Designing a nanobody against a DUF3168 protein

A proline stands out on the surface of the DUF3168 domain-containing protein, where its rigid ring sits in a loop beside a short strand. In the starting model, residues from both CDR2 and CDR3 of a nanobody gathered around it, while CDR2 also lay along a nearby helix. All structures and binding effects described here were computed, not measured.

Target sequence: MSDEQGIRAVADALYTMAERVMDAPTTLEIVPTAPAELPAAMVQMLPGDPVRKRYKNGDWVGVQRWALYLRVAVRDTEQRVGAVEVLQEATDRIEDAVPDLPAGCEFRGTAADGTPTMRDAAEDYETWQVTFSTEFKRTRERR

Starting nanobody: QVQLQESGGGLVQAGGSLRLSCAASGNTDSINSMGWYRQAPGKEREFVAAIFRAGIKFYADSVKGRFTISRDNAKNTVYLQMNSLKPEDTAVYYCASAFRTYWGQGTQVTVSS

Predicted structure:
Amino acid sequence: MSDEQGIRAVADALYTMAERVMDAPTTLEIVPTAPAELPAAMVQMLPGDPVRKRYKNGDWVGVQRWALYLRVAVRDTEQRVGAVEVLQEATDRIEDAVPDLPAGCEFRGTAADGTPTMRDAAEDYETWQVTFSTEFKRTRERR
Amino acid sequence: QVQLQESGGGLVQAGGSLRLSCAASGNTDSINSMGWYRQAPGKEREFVAAIFRAGIKFYADSVKGRFTISRDNAKNTVYLQMNSLKPEDTAVYYCASAFRTYWGQGTQVTVSS
């Protein structure tokens, strides 16, 4: 399995873990805006080179950054505060969760990069986010 | 892997009350949130209310102040207390996880004028 295939397999494991934690389909390409389809959650792998350190034997340590989004219909301050609290609860569960990483990957941990922040807002909804860093070690395939 | 079963629907006069129940079974430890949606004949399904694991609640504007969502974690059951019912509340009410991964079969609520 190439390094690129390994990184893709890590991302797939993170999507699966997030769906389990949220009890939600988190791989949606387009997050809904219609009130009947809210609240809604989405997970996105954030861009960047995940490789942090390479060893002489070809093993390497990686960090996959990713985001959890929560979109809610905004009606008042109570619902806005509720969205933040939902993300804080989800963060605790994510930091305790163990993804089923592919063979050759050792899970090292997931941590939130900070507290929930607003990503965007429109007249009828707000989108809140938390970003995460998942660290893993990959053993290079050998001849 | 999660099954949802609604109960408590029926016929009621305007101004009356009903309480809907939704019992969850199966792999319920993974359920983070539950809620209610409704669909009237010829209309799109709409959000009614949701309750999350920490007790955080969300309501549609059309029901806020009249409906109350609550949860009994020991019974894995969510309730919708519907007060001051109006004919416009007539619909099939569906229990669902708040992110709509799981759905119940629906229960009819009819509010006569």

Numbering runs sequentially along each chain, with no antibody scheme, making that proline Pro39. A script chose the replacements, and each variant was compared with the best design so far.

Introduced into the binder's CDR3, Arg100His gave a lower predicted affinity. Arginine had rested against target Glu37 and hydrogen-bonded to the backbone of Glu37 and Pro39. Histidine only grazed them, probably lacking the reach, and a new contact between binder Asn32 and target Met22 did not compensate.

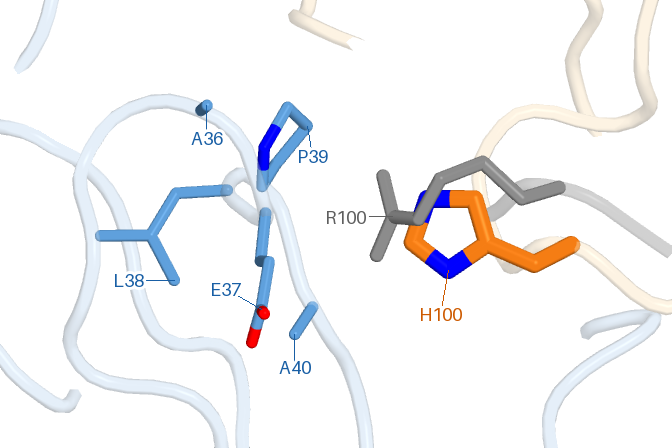
Arg100His is shown near target Glu37 and Pro39, with the old side chain gray, the new one orange and target residues blue. Here and below, any dashes link polar atoms that lie close in one sampled model; the text counts only contacts that most of the models share.

With Arg100Gly, the computed affinity fell sharply. Glycine has no side chain to bond with the target loop, and the complex could no longer be modelled reliably. Both results at this position suggest that arginine's long reach to the backbone helped anchor CDR3.

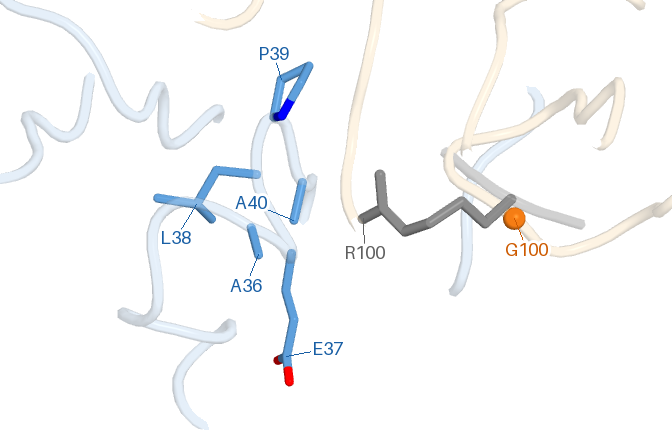
Arg100Gly is shown beside target residues Ala36 to Ala40.

If I had to sum up the prediction for Ile56Thr in a word, it'd be better. This CDR2 isoleucine had lain against Gly82, Glu85 and Val86 on the target helix. Threonine kept the packing on Gly82 and Val86 and added a hydrogen bond to Glu85. Its methyl and hydroxyl groups seem to suit a spot that is part greasy and part charged, and the replacement was carried forward.

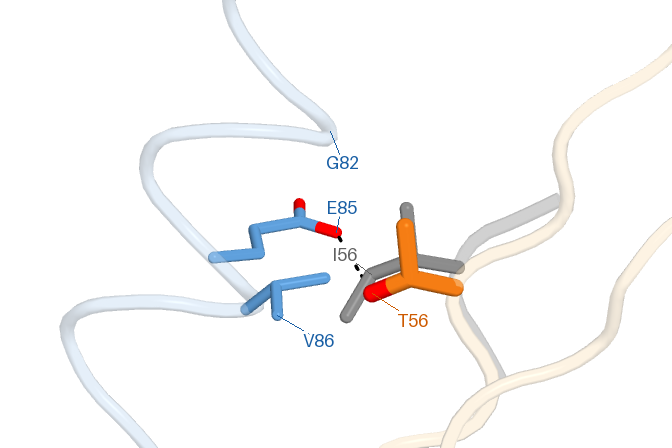
Ile56Thr is shown with target Gly82, Glu85 and Val86.

When Arg53Trp was introduced into CDR2 of the best design so far, predicted binding weakened. Arginine had formed a salt bridge with target Glu89, though it also sat near the like charge of Arg93. Tryptophan spread across target Met22, Val86, Glu89, Ala90 and Arg93, and binder Lys64 gained a salt bridge to Glu78. The broader contact apparently did not repay the loss of a flexible, charged side chain.

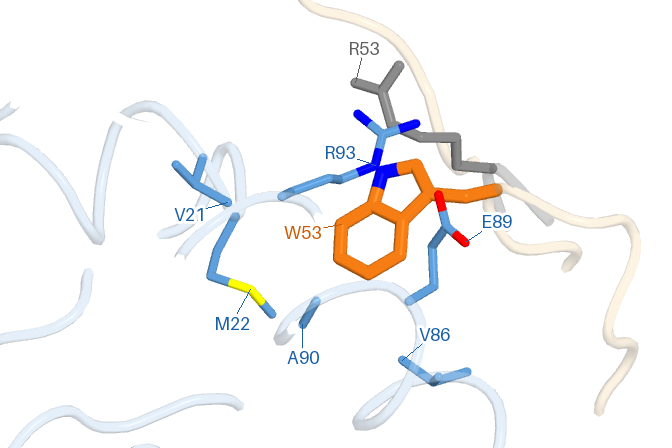
Arg53Trp is shown with target Met22, Val86, Glu89 and Arg93.

Phe58Tyr, also in CDR2, compromised the modelled affinity. Phenylalanine had nestled among target Val72, Gln79, Gly82 and Val86. Tyrosine made hydrogen bonds to the backbone of Gln79 and Ala83 but lost touch with Val86, so accommodating its hydroxyl may have drawn the ring out of a better seat.

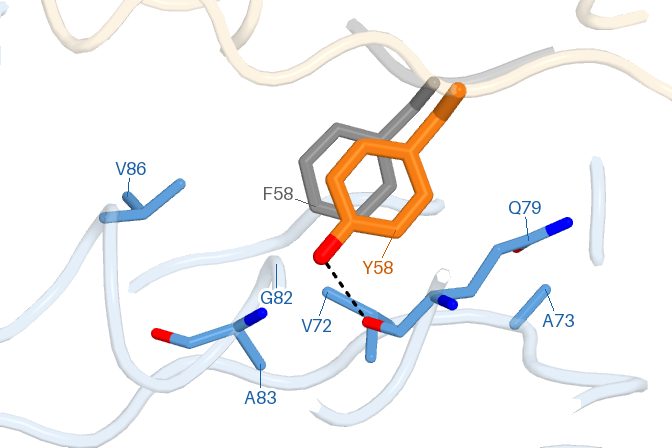
Phe58Tyr is shown with target Val72, Gln79, Ala83 and Val86.

With Phe52Trp, the expected affinity dropped steeply. This CDR2 phenylalanine had touched both target Pro39 and Val86, and the variant had no dependable binding position. The space between loop and helix was probably too tight for the larger ring system.

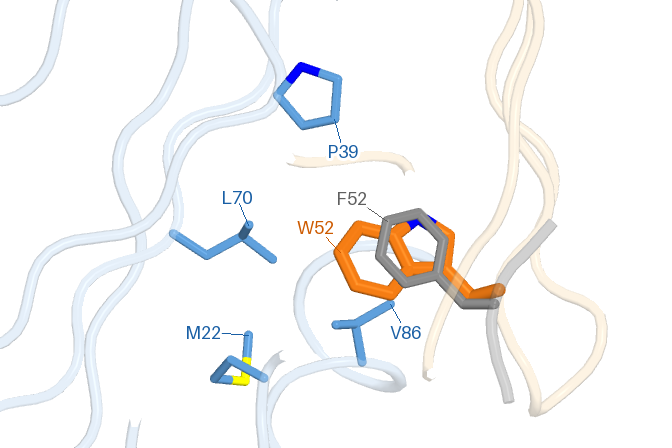
Phe52Trp is shown with target Met22, Pro39, Leu70 and Val86.

The computed verdict on Phe99Leu was much worse. The CDR3 ring had occupied a hydrophobic patch made of target Met22, Ala24, Pro39, Ala40, Ala41 and Leu70. With leucine, the binder could not be placed with any certainty, which suggests that a greasy side chain also needed the right size and shape here.

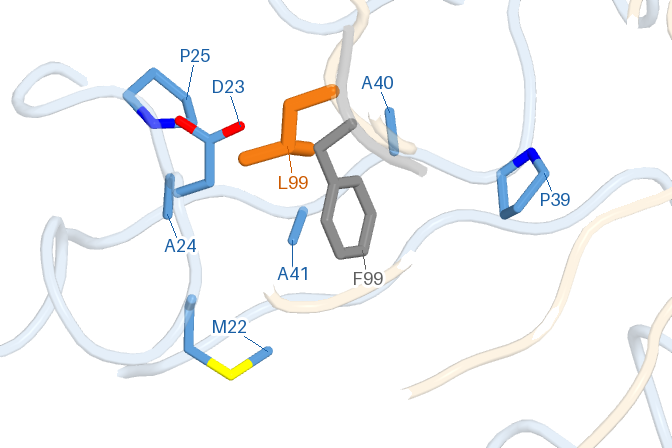
Phe99Leu is shown with target Met22, Ala24, Pro39 and Ala41.

When Thr56Phe was introduced, predicted binding was greatly weakened. The hydroxyl that bonded to target Glu85 was gone, and no trustworthy model of the complex emerged. Since isoleucine had been tolerated without that bond, the likelier problem was a bulky ring so close to the helix at Gly82.

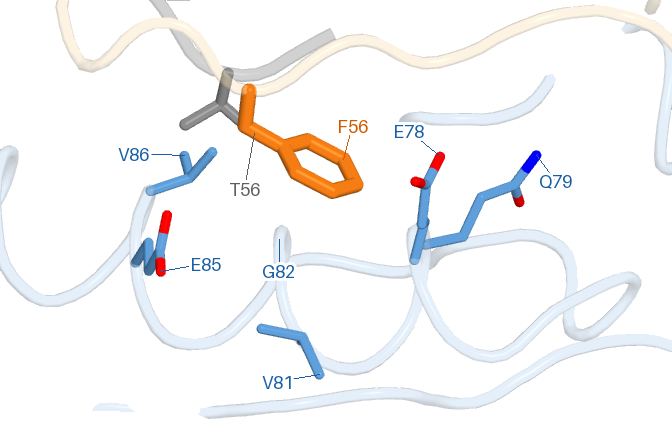
Thr56Phe is shown with target Gly82, Glu85 and Val86.

Introduced into CDR2, Ala54Arg gave an improved predicted affinity. Alanine had simply leaned on target Glu89, whereas arginine kept that contact and reached Asp92 to form a salt bridge, a plausible match for this acidic stretch of helix. Nearby, binder Asn32 gained packing and a hydrogen bond with target Arg93, while binder Phe52 let go of Pro39 and binder Arg53 lost its packing and salt bridge with Glu89. The replacement was kept alongside Thr56.

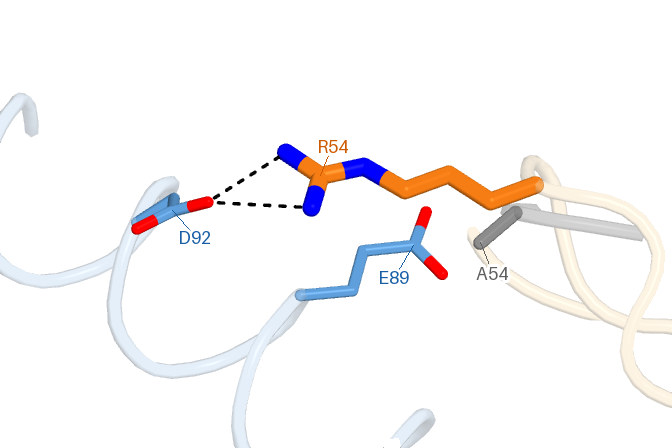
Ala54Arg is shown with target Glu89 and Asp92.

With Ala98Val in CDR3, the modelled affinity fell a long way. Alanine had only brushed target Pro39, yet valine left the binder's placement unresolved. That faint contact does not explain the result, although a branched side chain might have disturbed the loop carrying Phe99.

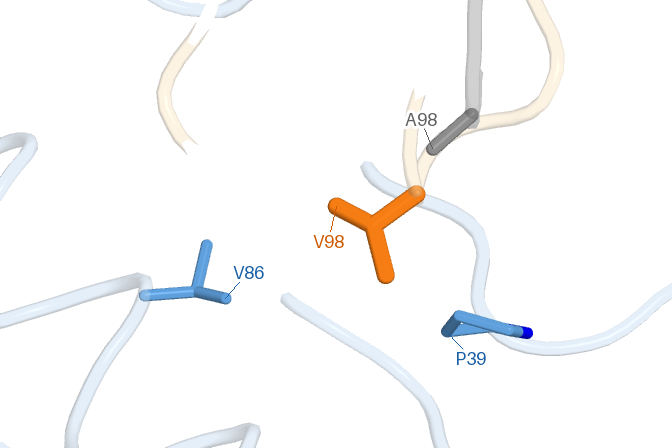
Ala98Val is shown with target Pro39 and Val86.

I'd sum up the prediction for Arg54Tyr as far worse. Tyrosine still rested on target Glu89 but could not make the salt bridge to Asp92, supporting the idea that positive charge mattered here. Other losses accompanied it: binder Asn32 and Tyr102 stopped packing against target Arg93 and Asp23, respectively, and framework Phe47 lost its backbone hydrogen bond with target Ala36.

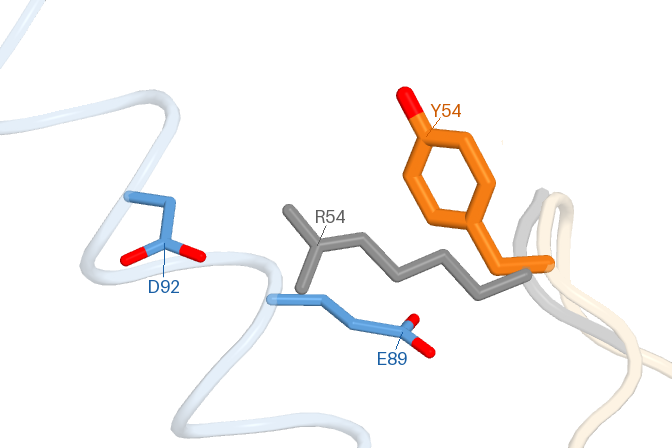
Arg54Tyr is shown with target Glu89 and Asp92.

When Arg53Asn went into the best design so far, computed binding weakened. By then the arginine's only notable feature at the interface was its closeness to positive target Arg93, so removing the charge might have seemed helpful. Asparagine scarcely reached target Glu89. Binder Phe47 lost its backbone bond with Ala36, while binder Arg100 gained a bond to the backbone of Pro39. These mixed changes offer no clear explanation.

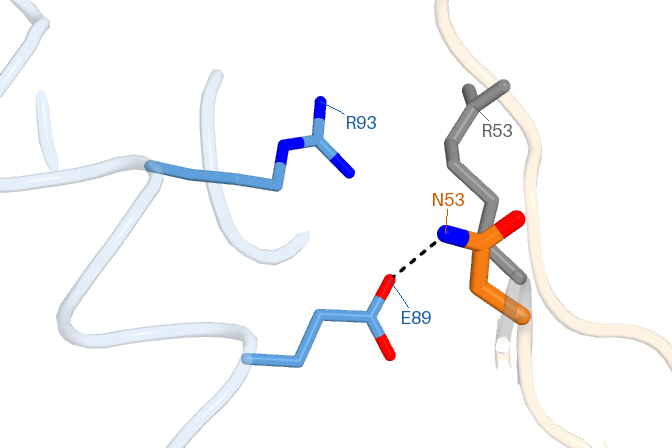
Arg53Asn is shown with target Glu89 and Arg93.

Placed in CDR3, Phe99Val severely compromised the predicted affinity. The ring had been covering target Ala24, Pro39, Ala40, Ala41 and Leu70, and valine, like leucine, yielded no convincing bound arrangement. Presumably neither smaller side chain could fill the patch.

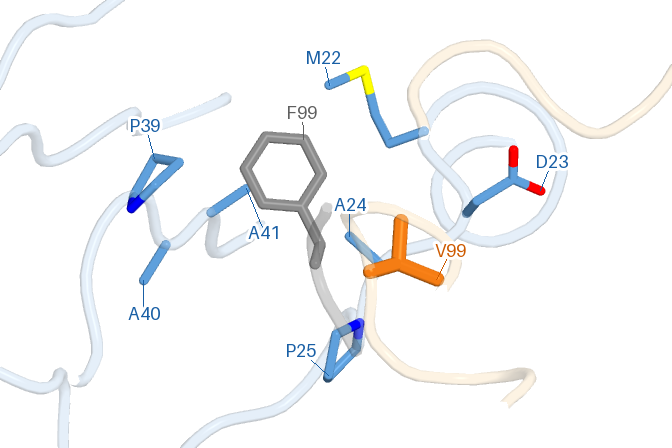
Phe99Val is shown near target Ala24, Pro39 and Ala41, with the variant laid onto the earlier design's pose.

With Thr101Ser in CDR3, the expected affinity stayed about where it was. Both residues touched target Asp23 and hydrogen-bonded to the backbone of Asp23 and Ala24, so threonine's methyl group appeared dispensable. Binder Arg100 also picked up a bond to the backbone of target Pro39, but with no clear gain overall, Thr101 remained.

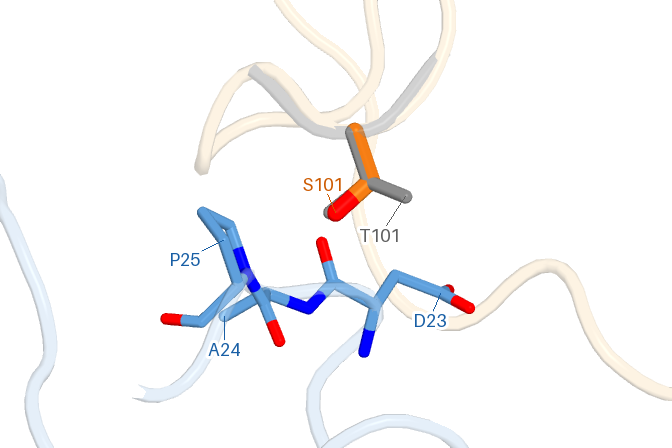
Thr101Ser is shown with target Asp23, Ala24 and Pro25.

In a word, the prediction for Asn32Leu was better. This CDR1 asparagine had packed against target Arg93 and hydrogen-bonded to it. Leucine gave up that bond but settled against Met22, Glu89 and Arg93, keeping its own backbone bond to Asp23. It probably suited the methionine and the carbon stems of the charged residues. Binder Arg54 gained a backbone bond to Glu89, and binder Arg100 traded packing on Glu37 for a bond to the Pro39 backbone. This variant became the best design so far.

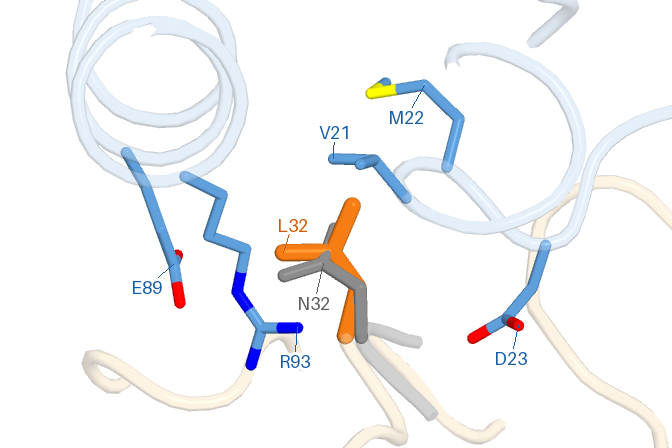
Asn32Leu is shown with target Met22, Asp23, Glu89 and Arg93.

When Phe58Leu was introduced, modelled binding was much weaker. Where phenylalanine had met target Val72, Gly82 and Val86, leucine met Thr77, Glu78 and Val81. In the binder's framework, Phe47 lost its hold on target Ala36 and Leu38, and Asp61 lost its salt bridge to Arg75. The whole binder seems to have shifted, suggesting that the ring helped set its position.

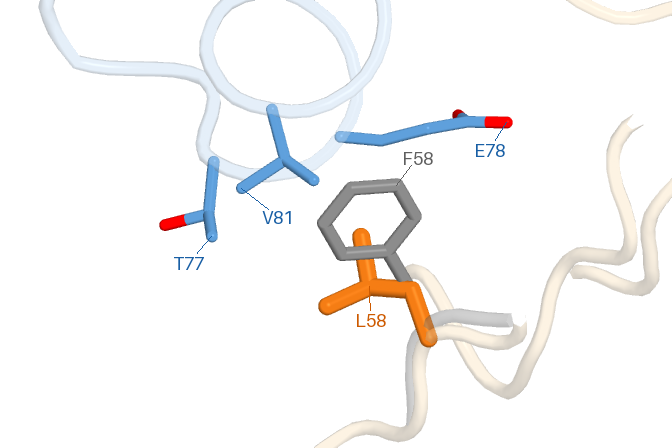
Phe58Leu is shown near target Thr77, Glu78 and Val81, with the old binder laid onto the new pose.

Introduced at the end of CDR3, Tyr102Val gave a reduced predicted affinity. Tyrosine had lain against target Asp23, which valine hardly reached. Binder Thr101 gained a hydrogen bond to Asp23 but lost its bond to the Ala24 backbone, and binder Leu32 lost its backbone bond to Asp23. The larger side chain may have steadied this small network.

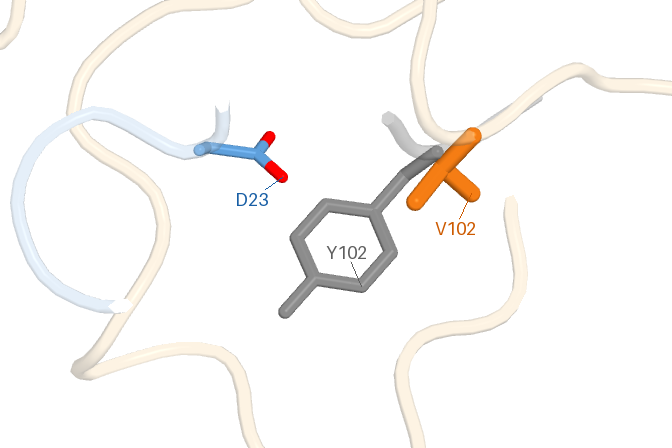
Tyr102Val is shown with target Asp23.

The best design overall was Asn32Leu + Ala54Arg + Ile56Thr. It was predicted to bind far better than the starting nanobody, and its interface was modelled with confidence.

Final nanobody: QVQLQESGGGLVQAGGSLRLSCAASGNTDSILSMGWYRQAPGKEREFVAAIFRRGTKFYADSVKGRFTISRDNAKNTVYLQMNSLKPEDTAVYYCASAFRTYWGQGTQVTVSS

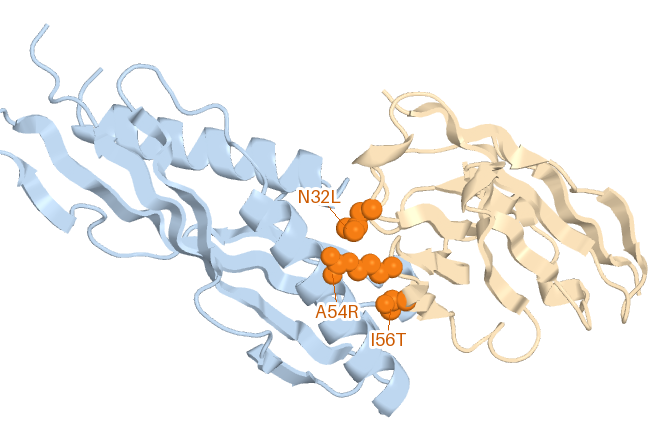
The final complex is shown with the target pale blue, the binder pale orange and the side chains of Leu32, Arg54 and Thr56 as orange spheres.

For this target, the predictions favor a binder built around phenylalanines: Phe99 on the hydrophobic patch by target Pro39, and Phe52 and Phe58 against the helix at Val86. Around them, they favor a small hydroxyl-bearing residue at binder position 56 for target Glu85, a long positive one at 54 for Asp92, and leucine at 32 beside Met22. The target's loops appear best served by binder Arg100, threonine or serine at 101, and Tyr102. Framework Phe47, Asp61 and Lys64 also made contacts, though they were never varied.

The predictions argue against shrinking the binder's side chains at 58, 99, 100 or 102, adding a hydroxyl at 58, or adding bulk at 52, 56 or 98. They also favor keeping Arg53 over either replacement tried, despite its positive neighbor on the target. Extra contacts alone were a poor guide, and the predicted gains came from matching side chains to the surface around the phenylalanines while leaving those rings in place.